Biochemist: Our nanobody covers a patch of helices and loops on a MarR-family DNA-binding transcriptional regulator.

The target is: MGKEAGGRMGIVTALVRSSFLVNAVYTESGRTYGLTPQQGQLLCVLMPQPYGMGELGATLGLAKSSLTGLVDRTARRGLVRRRVDPVDRRVVRVELTERGAALAQRFHAETCRQLERLPEELAEPDRAALAVLLGRLVHANEVPDVFMEPGEFGELGEAGSVGDTNDGSPVPAAARAPRPPRLARTAPATRTSATGRRPTGGR

The starting nanobody is: QLQLVESGGGLVQAGGSMRLSCAASGSVSNYLVGWHRQAPGKQRELVAAINYRGTKYDDSVKGRFTISRDNTKNTVYLQMNSLKVEDTAVYYCARLDRSLSGRTIYWGQGTQVTVSS

Structure prediction before any mutation:
């Protein structure tokens, strides 16, 4: 009856506790590489491309001052840097350094390894169904692209399929409305006040 | 706005080699960038792509084509060896950009590759 007791959990409680589970993996993966959870998330968001400070703050759910502090601390480790955007010089972008990109890949790979173990007690059909349902939930709620799957070439391939123009005009692949403004509220690592986080006291 | 300019296309004999270049007005580092081609009467198809982790190739070009980039020159390359008549197409360079409002793909104008038997 233990399995049925766990399977009778409501969706709200399941989502909240799943957030704790994922955050615990980020904390442990970060410890291995000397990264705070927020630094780990910053590096992962920057893996597929640089971002401007405003968009980066919205994606991470951080106020400007908190983001500035995070970027400064991460830059002092030689992992990220600020650059003026070569196309629009009014925009300052944050990008991974070569050292930062290498560390980000290792952190991401370790995080993937640990996350893959979480559903190991589920049969393969259940794991597949869970991924489908979570993917639908994430897409319906317009969660930003904060954690890239390995080998994510499909978006470029999709743009080259039916619906692309032959005149060279940009065609947004899977364009989406703006992200939820508080992604960090669903997966914060460092924003809690008290003993808070599981297994630590953080948000 | 990002500009992508392809060059290096032209006429080549079957079995020959050709290198395409894509000069970008902005960074290509870490971005998902790639080459597509469109033969007459066919849909545009992905040929090769490169991102922060590695490369991907269409099965029809594996072992013959190599994508690479020079981040200091903001340039993406497609080395094409052992060319076949079936490789005849307009080749397009592309870069995927992500933003809060969605995703945008920037395309170049294309360069014609013609492989004669």
């Amino acid at each position: 009856m233990g399995k049925e007791a766990g399977g009778r959990m409501g969706i709200v409680t399941a989502l909240v506790r799943s957030s704790f589970l994922v955050n615990a993996v980020y904390t442990e993966s970060g410890r291995t590489y000397g990264l705070t959870p927020q630094q780990g998330q910053l590096l992962c968001v920057l893996m597929p491309q640089p971002y401007g400070m405003g968009e980066l703050g919205a994606t991470l759910g951080l106020a400007k001052s908190s983001l500035t502090g995070l970027v400064d601390r991460t830059a002092r480790r030689g992992l990220v840097r600020r650059r003026v955007d070569p196309v629009d010089r009014r925009v300052v972008r944050v990008e991974l350094t070569e050292r930062g990109a290498a560390l980000a890949q290792r952190f991401h790979a370790e995080t993937c390894r640990q996350l893959e173990r979480l559903p190991e007690e589920l049969a393969e059909p259940d794991r597949a169904a869970l991924a489908v349902l979570l993917g639908r939930l994430v897409h319906a709620n317009e969660v930003p692209d904060v954690f890239m799957e390995p080998g994510e070439f499909g978006e470029l391939g999709e743009a080259g399929s039916v619906g692309d123009t032959n005149d060279g005009s940009p065609v947004p692949a899977a364009a989406r409305a703006p992200r939820p403004p508080r992604l960090a509220r669903t997966a914060p690592a460092t924003r809690t006040s008290a003993t808070g986080r599981r297994p630590t006291g953080g948000r | 706005q990002l500009q992508l300019v392809e060059s290096g296309g032209g006429l080549v004999q079957a079995g020959g080699s050709m290198r395409l270049s894509c000069a970008a007005s902005g960074s290509v580092s870490n971005y998902l960038v790639g080459w597509h081609r469109q033969a007459p009467g066919k849909q545009r198809e992905l040929v090769a792509a490169i991102n922060y982790r590695g490369t991907k190739y269409d099965d029809s070009v594996k072992g013959r084509f190599t994508i690479s980039r020079d981040n200091t020159k903001n340039t993406v390359y497609l080395q094409m060896n052992s060319l076949k008549v079936e490789d005849t197409a307009v080749y397009y360079c592309a870069r995927l950009d992500r933003s809060l409002s969605g995703r945008t793909i920037y395309w170049g104008q294309g360069t014609q590759v013609t492989v004669s038997s």

Structural biologist: The structures and binding outcomes are all computed predictions, not measurements. Numbering runs sequentially along each chain, not by an antibody scheme. Each mutant alters the best nanobody so far, the parent.

Biochemist: In CDR1, Ser29 grazes target Pro50, while Gly102 in CDR3 has no steady contact. With Ser29→Tyr + Gly102→Ala, is binding tightened or loosened?

Structural biologist: Tightened, the prediction suggests, so this becomes the parent. Tyr29 hydrogen-bonds to the target backbone at Leu96, Thr97 and Glu98, and Ala102 forms a backbone hydrogen bond with target Thr200. Either substitution could be responsible.

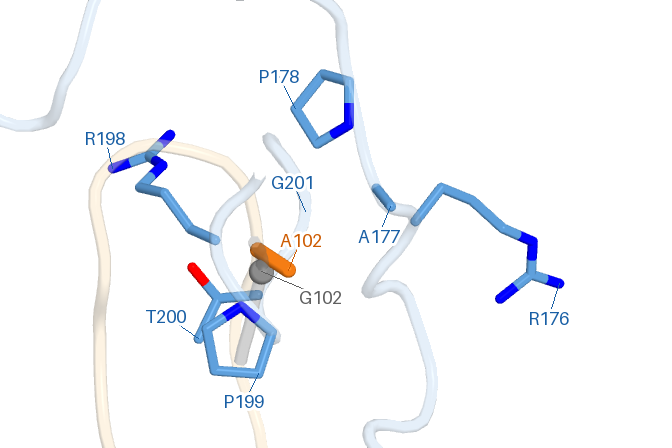
Gly102→Ala near target Arg198, Pro199 and Thr200, with the old side chain gray, the new orange and target residues blue. Each close-up shows one of several predicted models, with close polar atoms joined by dashes; only those that persist from model to model count as bonds in the text.

Biochemist: Ser99 makes a backbone hydrogen bond to target Arg198, and Ile105 rests against target Leu156 and Ala159. Would Ser99→Leu + Ile105→Phe be expected to raise or lower binding?

Structural biologist: Lower it sharply, most likely. No reliable pose emerges, so contacts cannot explain it. Extra bulk in CDR3 may fit poorly.

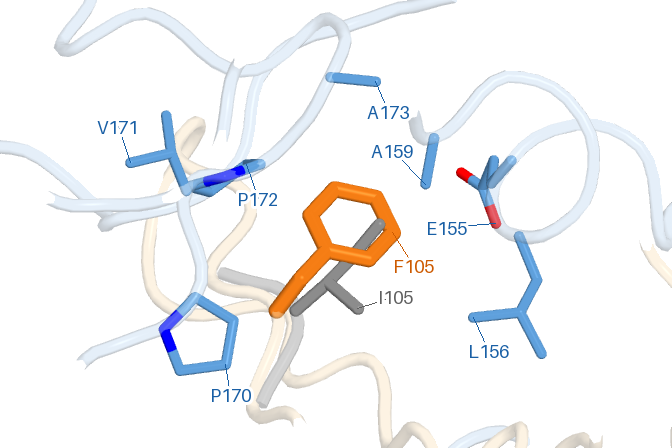
Ile105→Phe overlaid on the parent's pose, near target Glu155, Leu156 and Ala159.

Biochemist: Gly26 brushes target Pro86, and Leu100 lies against target Glu55, Thr59, Pro144 and Arg198. Would dropping Gly26→Asn + Leu100→Glu mean missing a better binder?

Structural biologist: No, predicted binding declines steeply, with no dependable pose. A carboxylate beside target Glu55 might be repelled, though Asn26 could also contribute.

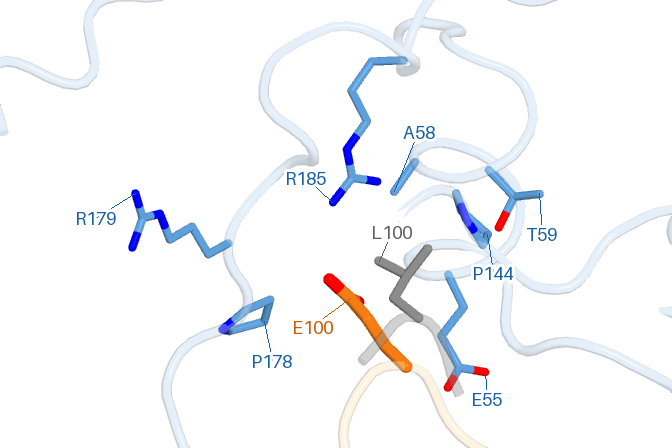
Leu100→Glu near target Glu55, Thr59 and Pro144.

Biochemist: Val33 only skims target Leu156, and Ser99 has its bond to target Arg198. Quick check on Val33→Ala + Ser99→Arg: gain, loss or wash?

Structural biologist: A large predicted loss, again without a credible pose. Arg99 might repel target Arg198, but both failed mutants at position 99 carry a second substitution, so the cause stays open.

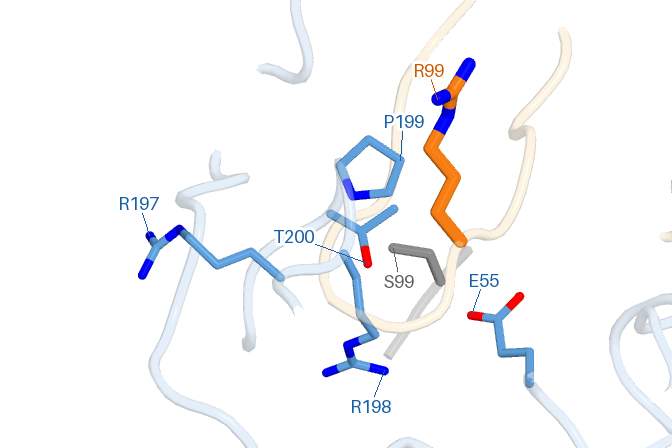
Ser99→Arg overlaid on the parent's pose, near target Glu55, Arg197 and Arg198.

Biochemist: Arg53 in CDR2 hydrogen-bonds to target His108 and touches Pro150. Would Arg53→Phe be a gain or a loss?

Structural biologist: A predicted gain, and the new parent. The pose shifts, and Phe53 nestles among target Met47, Ala101, Gln105 and Met148. This largely nonpolar pocket probably suits an aromatic ring better than a charge.

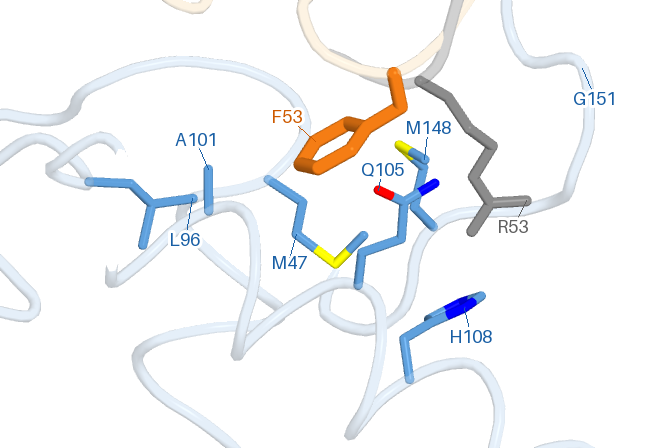
Arg53→Phe near target Met47, Gln105, His108 and Met148.

Biochemist: Lys56 lies against target Phe153. Does Lys56→Val tighten or loosen binding?

Structural biologist: It loosens it in the model. Val56 still touches that ring, while binder Tyr29 loses contact with target Glu95. The contacts offer no clear explanation.

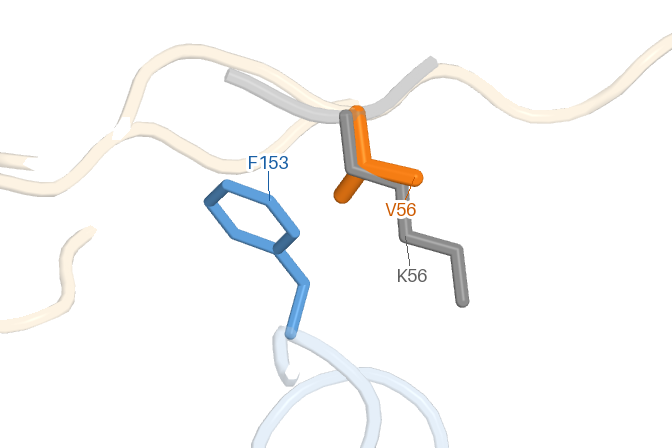
Lys56→Val beside target Phe153.

Biochemist: Leu32 contacts target Phe153 and Leu156, and Tyr52 contacts target Ala101. Should Leu32→Ala + Tyr52→Ala raise or lower binding?

Structural biologist: It is expected to raise it, and both alanines join the parent. Ala32 keeps only target Phe153, and Ala52 hardly reaches Ala101. The pose shifts, and binder Asn30 gains a hydrogen bond to the target's Leu96 backbone as Tyr29 loses one. Smaller side chains may let the loops settle better, though neither earns the credit alone.

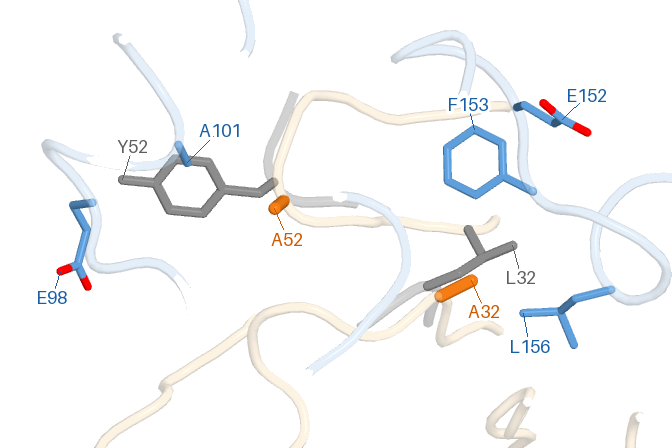
Leu32→Ala + Tyr52→Ala near target Ala101, Phe153 and Leu156.

Biochemist: Tyr29 still bonds to the backbone of target Thr97. I'm tempted to skip the reversion Tyr29→Ser. Would I miss a better binder?

Structural biologist: No, computed binding declines. Ser29 merely grazes target Pro50 and Glu95, and binder Asn30 and Ala32 lose contacts too. Tyrosine's reach probably helps hold CDR1 in place.

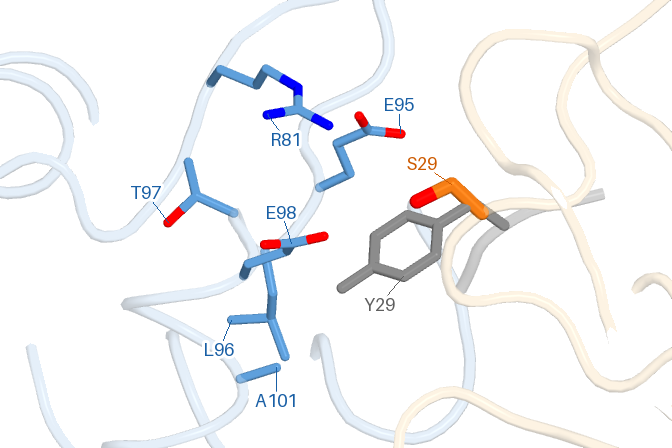
Tyr29→Ser near target Glu95, Leu96 and Thr97.

Biochemist: Arg98 lies along target Pro48 and Gln49 and forms a salt bridge with Asp145. Arg98→Ser: gain, loss or wash?

Structural biologist: A heavy loss, as modelled. Ser98 hydrogen-bonds to target Gln49, but the packing and salt bridge disappear. In the shifted pose, binder Asp97 pairs with target Arg93, apparently too little to replace arginine's length and charge.

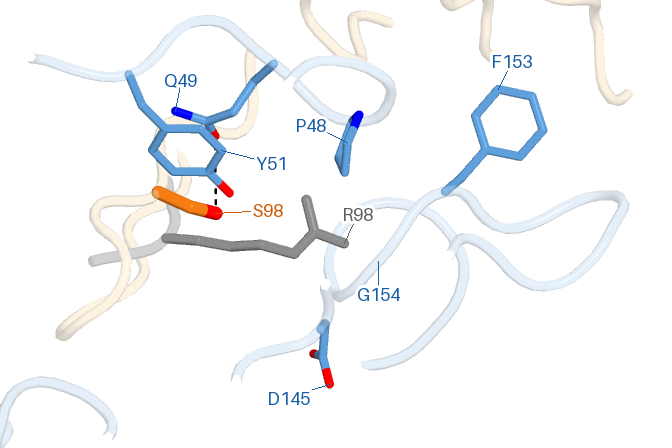
Arg98→Ser near target Pro48, Gln49 and Asp145.

Biochemist: Ala52 skims target Ala101, while Arg103 forms salt bridges with target Asp145 and Glu155. Is Ala52→Tyr + Arg103→Lys a gain or a loss?

Structural biologist: A predicted loss. Lys103 keeps both bridges and Tyr52 rests on target Ala101, but binder Asn30 and Ala32 lose packing. The restored ring may unsettle CDR1, although lysine could share the blame.

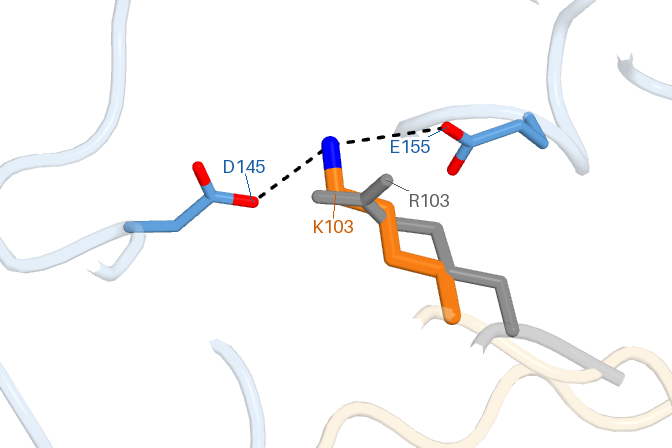
Arg103→Lys beside target Asp145 and Glu155.

Biochemist: Val33 and Ile50 lightly touch target Leu156 and Phe153, respectively. With Val33→Tyr + Ile50→Met, is binding tightened or loosened?

Structural biologist: Loosened, by the prediction. Tyr33 adds no real contact, Met50 has no steady partner, and binder Asn51 loses its bond to the target's Glu152 backbone. The pose shifts, so the harm may be indirect.

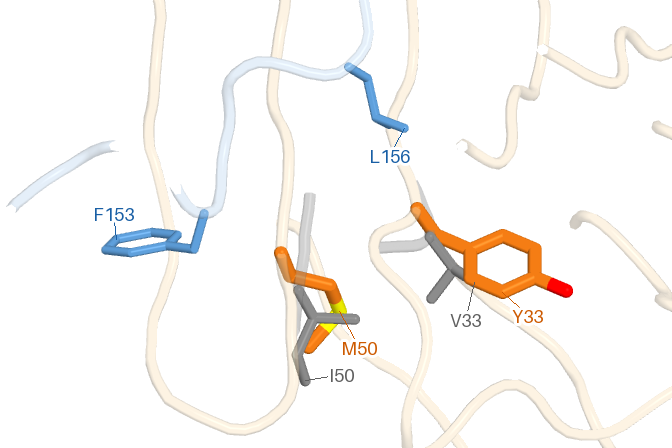
Val33→Tyr + Ile50→Met near target Phe153 and Leu156.

Biochemist: The binder's own Leu96 sits against target Gly154, and Ser101 has no steady contact. Would Leu96→Phe + Ser101→Leu raise or lower binding?

Structural biologist: Lower it greatly, the model says. Phe96 spreads over target Gly154, Glu155 and Leu156, and Leu101 brushes target Pro178. However, binder Arg103 loses its salt bridge to Glu155, perhaps crowded out by the ring.

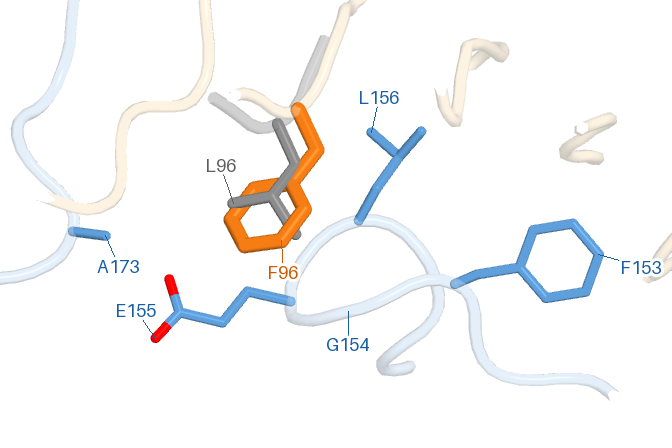
Leu96→Phe near target Gly154, Glu155 and Leu156.

Biochemist: Tyr29 bonds to target Thr97, and Phe53 contacts target Met47, Ala101, Gln105, Met148 and Pro150. If I drop Tyr29→Ser + Phe53→Gln, do I miss a better binder?

Structural biologist: No, predicted binding falls a long way. Ser29 just brushes target Pro50, and Gln53 retains only the two methionines. Ser29 alone costs less, suggesting that polar glutamine fills this pocket poorly.

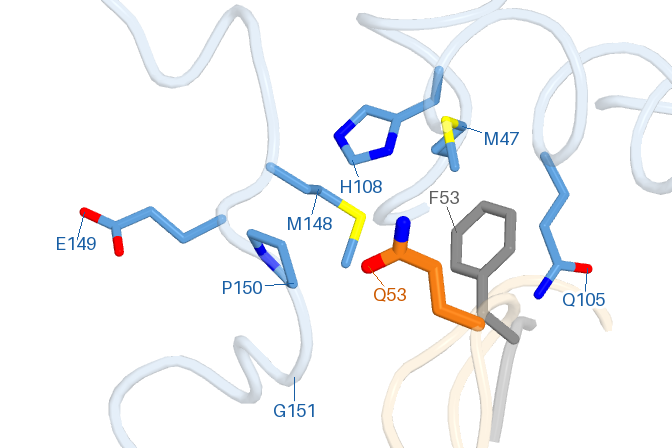
Phe53→Gln near target Met47, Gln105 and Met148.

Biochemist: Ala49 sits against target Phe153, with Phe53 in that same pocket. Ala49→Tyr + Phe53→Ile: gain, loss or wash?

Structural biologist: A large computed loss. The pose shifts, Tyr49 leaves target Phe153, and Ile53 touches target Met47, Gln105 and Phe153 but misses Met148. Tyrosine may be too bulky, isoleucine too small, or both.

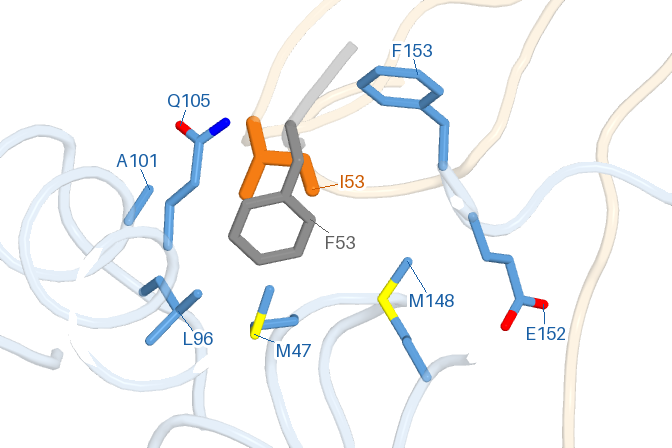
Phe53→Ile near target Met47, Gln105, Met148 and Phe153.

Biochemist: Asn30 hydrogen-bonds to the target backbone at Leu46, Met47, Gln49 and Leu96, and Leu100 touches target Glu55. Would Asn30→Thr + Leu100→Tyr be a gain or a loss?

Structural biologist: A severe predicted loss. The pose shifts and Thr30 makes only glancing contacts, while Tyr100 reaches target Ala58, Thr59 and Pro178 through Pro181. Losing asparagine's hydrogen bonds probably outweighs that new packing, though the effects cannot be separated.

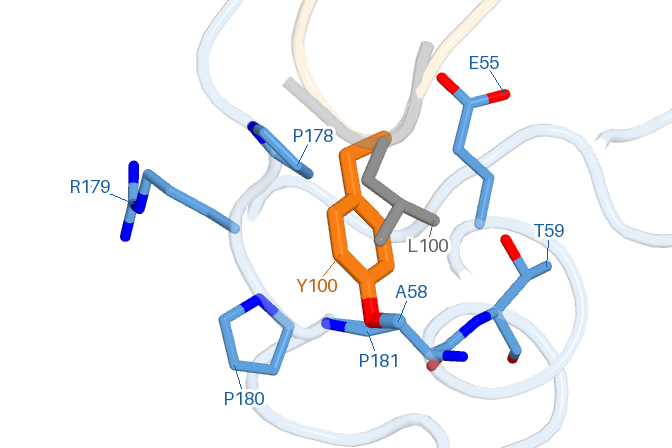
Leu100→Tyr near target Ala58, Thr59 and Pro178.

Biochemist: Which design comes out best?

Structural biologist: The one carrying Ser29→Tyr + Leu32→Ala + Tyr52→Ala + Arg53→Phe + Gly102→Ala. It is predicted to bind far better than the start, with a confidently modelled interface.

Its sequence is: QLQLVESGGGLVQAGGSMRLSCAASGSVYNYAVGWHRQAPGKQRELVAAINAFGTKYDDSVKGRFTISRDNTKNTVYLQMNSLKVEDTAVYYCARLDRSLSARTIYWGQGTQVTVSS

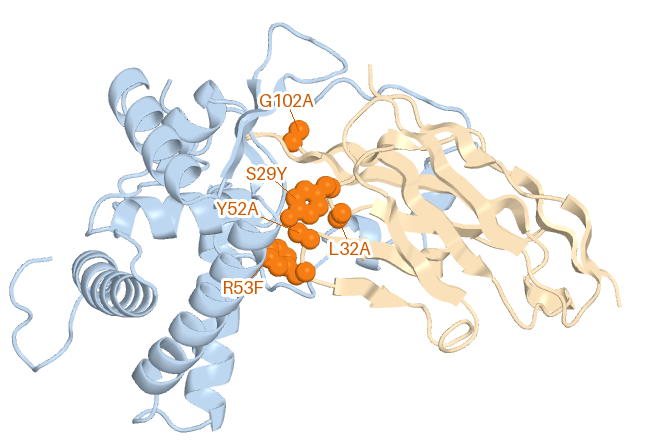
The final complex, with the target pale blue, the binder pale orange and side chains differing from the start as orange spheres.

Biochemist: So what does this target want from a binder?

Structural biologist: The predictions favor Tyr29 and Asn30 for hydrogen-bonding to the target's backbone, an aromatic Phe53 between target Met47 and Met148, and long, positive side chains at 98 and 103 facing the acidic patch of target Asp145 and Glu155. They also favor lysine over valine at 56, and small residues at 32, 49 and 52. Single substitutions support the choices at 29, 53, 56 and 98; the rest are inferred from pairs.

The predictions disfavor shortening Tyr29 or Arg98 to serine and, less certainly, adding bulk at binder positions 49, 96 or 105, or an acid at 100. Extra contact seems a poor trade when it costs CDR1's hydrogen bonds or CDR3's salt bridges.